# Side-chain replacements in a minibinder against a PilZ protein

Target, type IV pilus assembly PilZ from Archangiaceae: MSINAWLQEFRALHKRARQKQLSDEEKQLYLMAREQFARALTAAQGMTLRPGEMARQTFRVAQAMQIELSLNTGIVRAMTLDISKGGFSVVLTKAPGEKELVGYTLRMPDGMDPVIGRARVMASKKQIGNYRLSFAFEGMSEYDQDRLEMILFDAALSRIPA

Starting minibinder, 90 residues: QKPLIKQKLLEKAEKFLAKHFGPDDAEDILKKLKDMNDKEFELVAVILLAMAKNPDFLYNYDDDDDDDYDEILKELKQIFIEYLEEKKKE

The site centred on a target helix carrying F37, A40, L41, A44 and M47, together with nearby I3, W6 and I160. Helix 3 of the binder lay against this largely nonpolar surface, while other binder side chains gathered around target M47 and T48. A loop between binder helices 3 and 4 reached target Q45, R159 and I160.

All structures and binding outcomes described here were computed, and none was measured. Each variant carried one replacement in the binder and was compared with the baseline, the best design up to that point.

## The polar edge of helix 3

The replacement E40->L made the binder a poorer predicted partner. The glutamate had rested against target Q36 and formed a salt bridge with R39. Leucine touched target R39 and A40 but had no charge to pair with the arginine, and the added nonpolar contact apparently did not make up for that. E40 stayed.

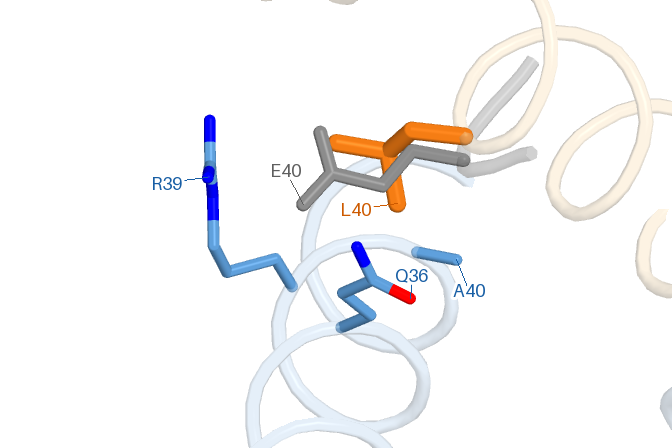
E40->L beside target Q36, R39 and A40, with the old side chain in gray, the new one in orange and target residues in blue. Dashes in these pictures mark polar contacts in a single prediction; the text counts only contacts that most of the models share.

## The connecting loop and its surroundings

With F57->W, predicted affinity was essentially unchanged. Phenylalanine in this loop position had lain against target R159 and I160, whereas tryptophan met L41, A156 and R159. The larger ring seems to have exchanged one set of hydrophobic contacts for a comparable one, and the baseline kept F57.

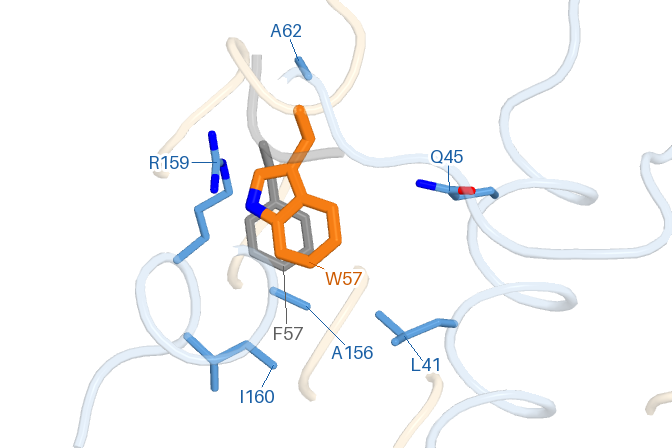
F57->W among target L41, A156, R159 and I160.

D68->E, in helix 4, also left the modelled interaction about where it was. Neither acidic side chain made steady contact with the target, so an extra methylene group had little to act on. A backbone hydrogen bond appeared between binder N60 and target R132 without a clear benefit, and the replacement was not kept.

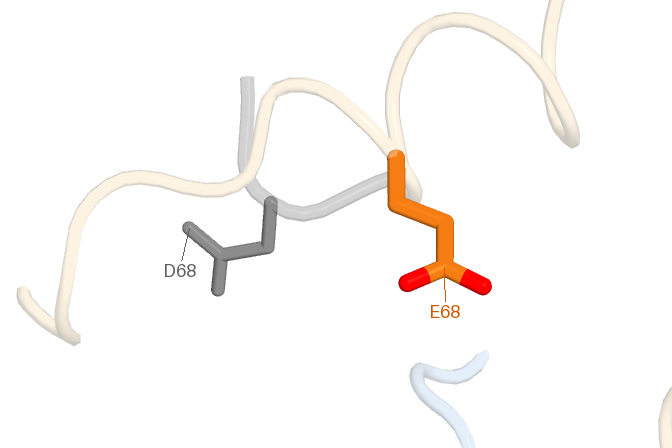
D68->E, with the old binder laid onto the new pose and no target residue close enough to draw.

Back in the loop, Y61->Q made no appreciable difference to predicted affinity. The tyrosine had no steady partner in this baseline, and glutamine only grazed target E53. Binder Y59 gained contacts with target R60 and D82 and a hydrogen bond to R132, but these brought no net advantage. The starting design remained the baseline.

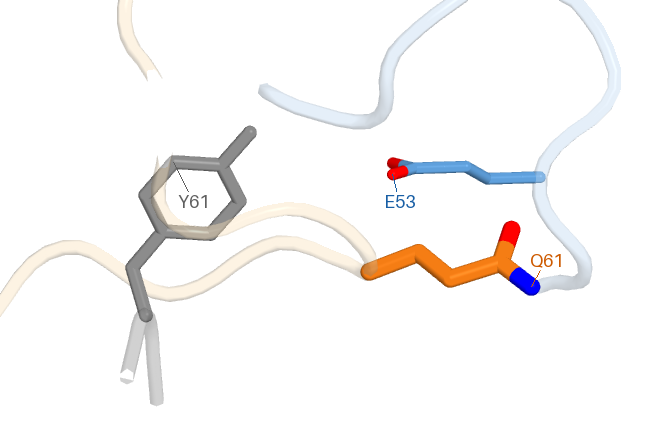
Y61->Q near target E53, with the old binder laid onto the new pose.

The variant L58->V was a far better predicted binder. Both leucine and valine sat against target Q45, and the new contacts arose elsewhere in the loop. The backbone of binder D56 hydrogen-bonded to target R159, while binder Y59 leaned on target D82 and binder Y61 hydrogen-bonded to it. Valine is shorter than leucine and branches nearer the backbone, which may have let the loop settle more favorably while preserving the nonpolar contact. This variant became the baseline, and V58 was carried forward.

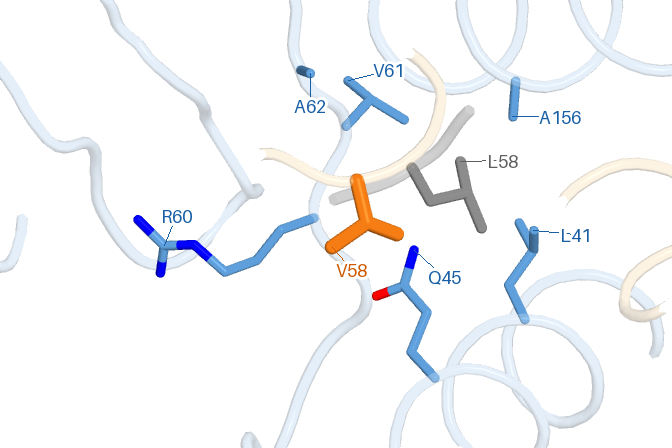
L58->V beside target Q45, with L41, R60, V61, A62 and A156 around it.

## The far end of helix 4

Predicted affinity fell with K87->V. Neither residue had a steady contact with the target, so the contacts do not explain the result. Valine is less suited to a helix than lysine, and removing a charge could also matter, but both ideas are conjecture. K87 was retained.

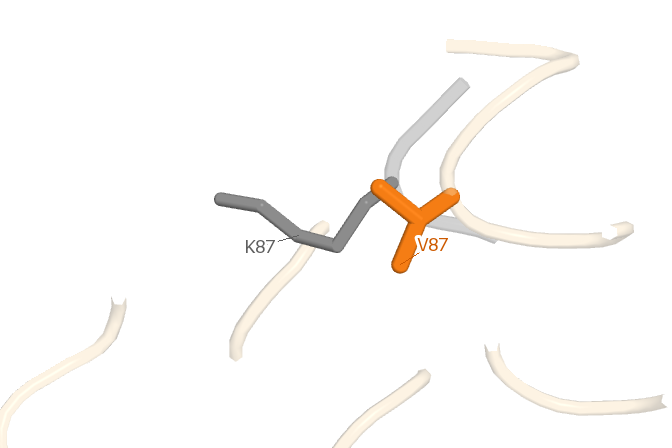
K87->V, with no target residue near enough to be shown.

F80->D caused the modelled interface to deteriorate sharply. The phenylalanine had been one of the hydrophobic side chains around target M47, and aspartate made no lasting target contact. A short, charged group is a poor match for methionine and may also have disturbed the binder's own packing. Farther away, binder N54 and D56 lost their hold on target R159, and binder N60 lost its hydrogen bond to target R50. The replacement was discarded.

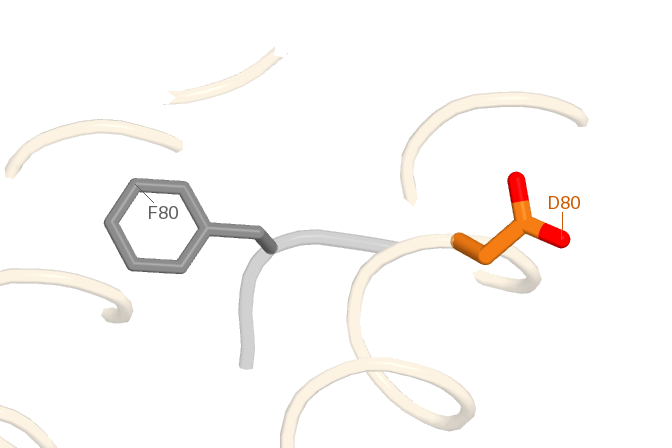
F80->D, with the old binder superposed on the new pose and no target residue within drawing range.

## The loop near target Q45 and R159

After F57->Q, the modelled interaction was much weaker. In the V58 baseline, the ring touched target L41, A156, R159 and I160, and the residue's backbone hydrogen-bonded to that of target A62. Glutamine kept only the R159 contact, and the bond from binder D56 to that arginine disappeared too. Since tryptophan had been tolerated earlier, the position appears to need a large hydrophobic surface, which an amide cannot supply. F57 stayed.

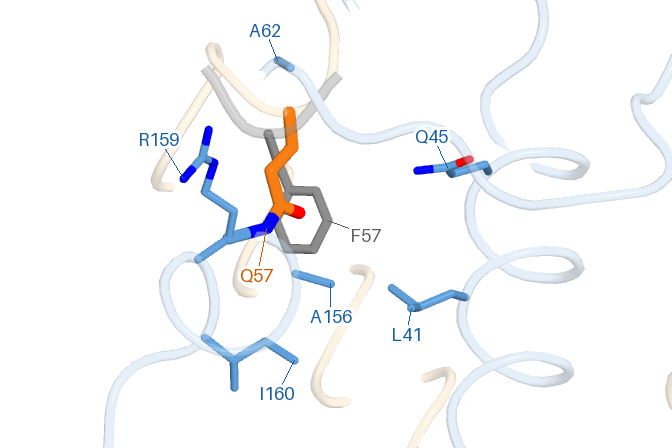
F57->Q among target L41, A62, A156, R159 and I160.

Next door, V58->K lowered predicted affinity steeply. Lysine gave up the valine's contact with target Q45 and merely brushed A62. Binder Y59 now met target Q45 and V61, while binder M51 lost target A44 and Q45, suggesting a local rearrangement. Taken with the leucine result, this points to a compact nonpolar side chain at position 58, with length and charge both probably unwelcome. The baseline kept valine.

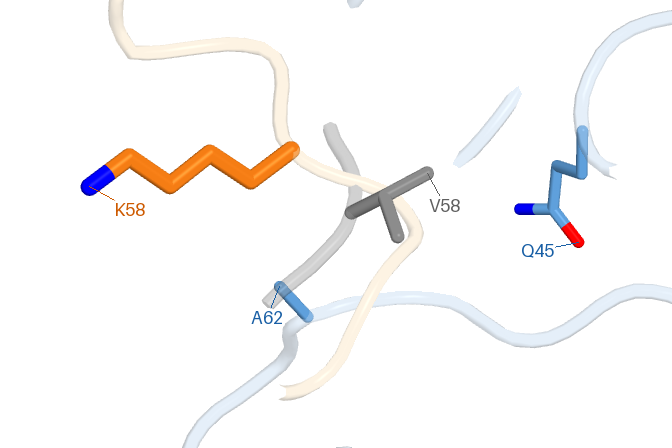
V58->K near target Q45 and A62.

## The nonpolar face of helix 3

L43->K produced a far poorer predicted binder. Leucine had nestled among target I3, W6, L7, F37 and A40, whereas lysine retained only W6 and A40. Binder K39 also lost its contact with target W6 and its hydrogen bond to the backbone of M1. This hydrophobic pocket offers little to stabilize a charged amine, which probably explains why lysine fitted so poorly. L43 was kept.

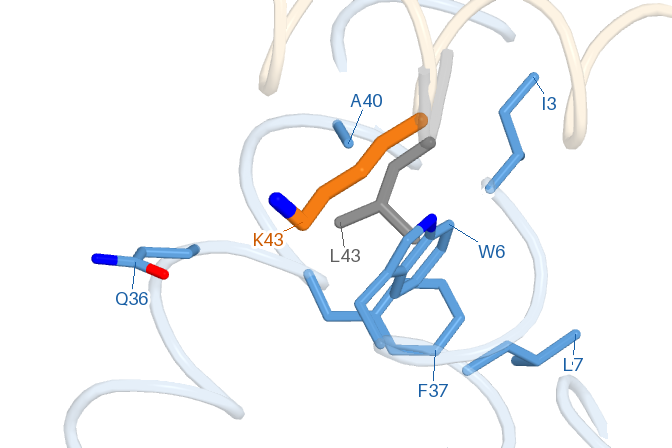
L43->K among target I3, W6, L7, F37 and A40.

Two turns along the helix, M51->S weakened the modelled interaction. Methionine had spanned target A44, Q45 and T48, while the short, polar serine held none of them steadily. The backbone hydrogen bonds from binder D56 and F57 to the target also vanished, so methionine may have helped seat the adjoining loop. The baseline did not change.

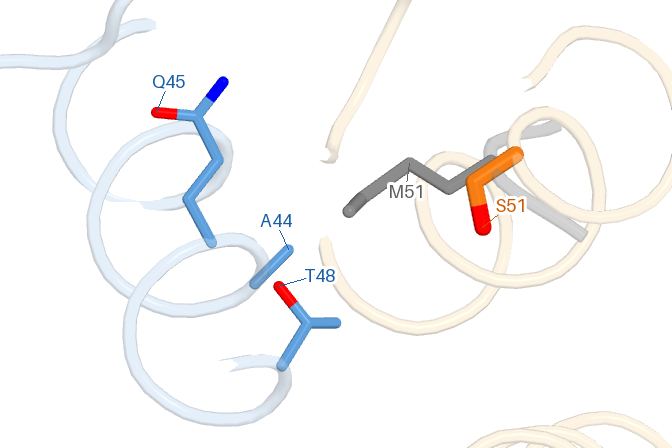
M51->S facing target A44, Q45 and T48.

## Around target M47 and R50

With F80->L, predicted affinity dropped, though less than it had with aspartate. Leucine preserved the hydrophobic character but did not maintain contact with target M47. Binder L48 picked up a contact with that methionine, evidently without compensating. Both replacements at position 80 suggest that the reach of the phenylalanine ring mattered, and it was retained.

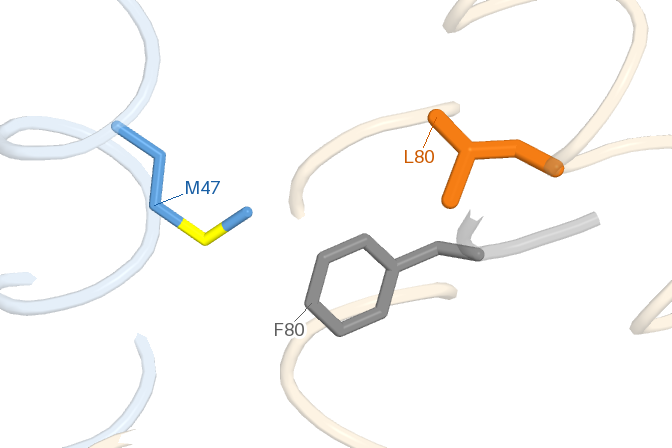
F80->L near target M47.

The modelled interface deteriorated with the loop replacement N60->G. Asparagine had lain against target R50 and hydrogen-bonded to it, while glycine made only glancing contact with R50, E53, D82 and R132. Binder F57 lost its backbone bond to target A62, and binder V58 lost target Q45. Removing a polar anchor and adding backbone flexibility could both have loosened the loop. N60 stayed.

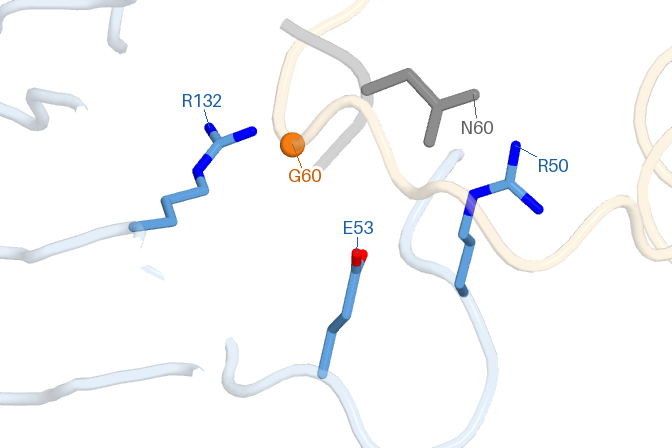
N60->G near target R50, E53 and R132.

L76->A, in helix 4, raised predicted affinity. Alanine still touched target M47, binder F16 now reached it too, and binder I29 shifted from target M47 to G46. The smaller, helix-favoring side chain may have given the surrounding residues room to repack. The gain came despite losing the contact of binder M51 with target A44 and the hydrogen bond from binder Y69 to the backbone of target T48. This variant, carrying V58 and A76, became the baseline.

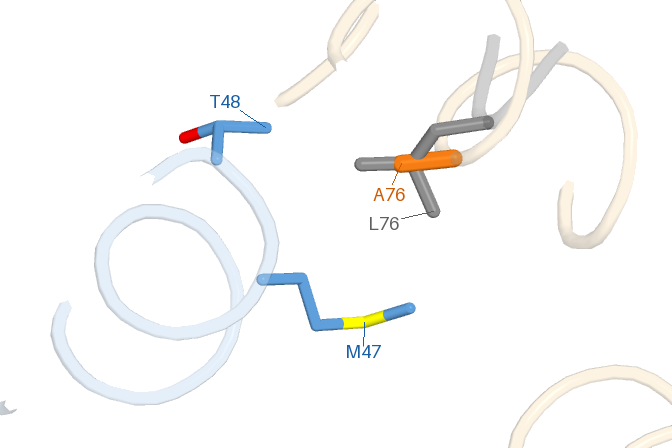
L76->A beside target M47 and T48.

## The loop beside the target's strands

Y61->T left predicted affinity about level. In this baseline, tyrosine hydrogen-bonded to target D82 and S89, lay against S89 and R132, and bonded to R132 through its backbone. Threonine only skimmed R132, although binder Y59 gained a contact there that may have compensated. As with glutamine earlier, the tyrosine proved replaceable, a reminder that a well-connected residue in a model need not be essential. The baseline kept Y61.

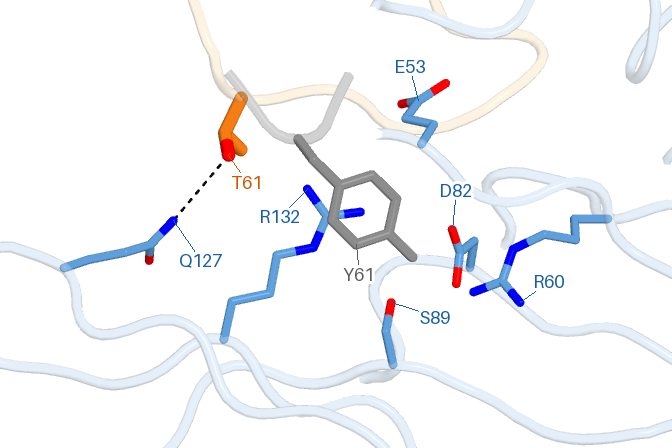
Y61->T near target D82, S89 and R132.

## The resulting complex

The best design overall carried L58->V/L76->A. It was a far better predicted binder than the starting design, and its interface was modelled with confidence.

Final sequence: QKPLIKQKLLEKAEKFLAKHFGPDDAEDILKKLKDMNDKEFELVAVILLAMAKNPDFVYNYDDDDDDDYDEILKEAKQIFIEYLEEKKKE

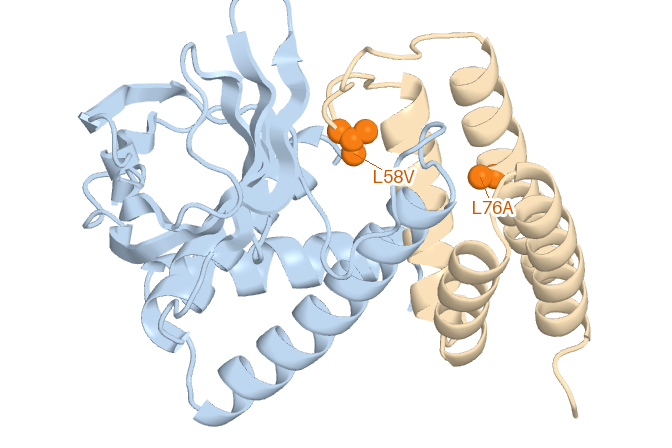
The whole final complex, with the target in pale blue, the binder in pale orange and the side chains that differ from the start as orange spheres.

## What the target wants from a binder

The predictions favored a hydrophobic face on binder helix 3, with leucine at 43 in the pocket around target I3, W6 and F37, and methionine at 51 reaching target Q45. Binder I47 lay between them, though it was never varied. At the edge, glutamate at 40 suited target R39.

In the binder's loop, the models favored an aromatic ring at 57 against target L41, A156 and R159, a compact valine at 58 against target Q45, and asparagine at 60 to hydrogen-bond with target R50. Around target M47, they preferred a large phenylalanine at binder position 80 and a small alanine at 76. Binder positions 61 and 68 tolerated the replacements tried.

The predictions argued against charge at binder positions 43, 58 and 80, smaller polar side chains at 51 and 57, glycine at 60 and loss of the salt bridge at 40. They also disfavored valine at 87, even though that position made no steady contact with the target.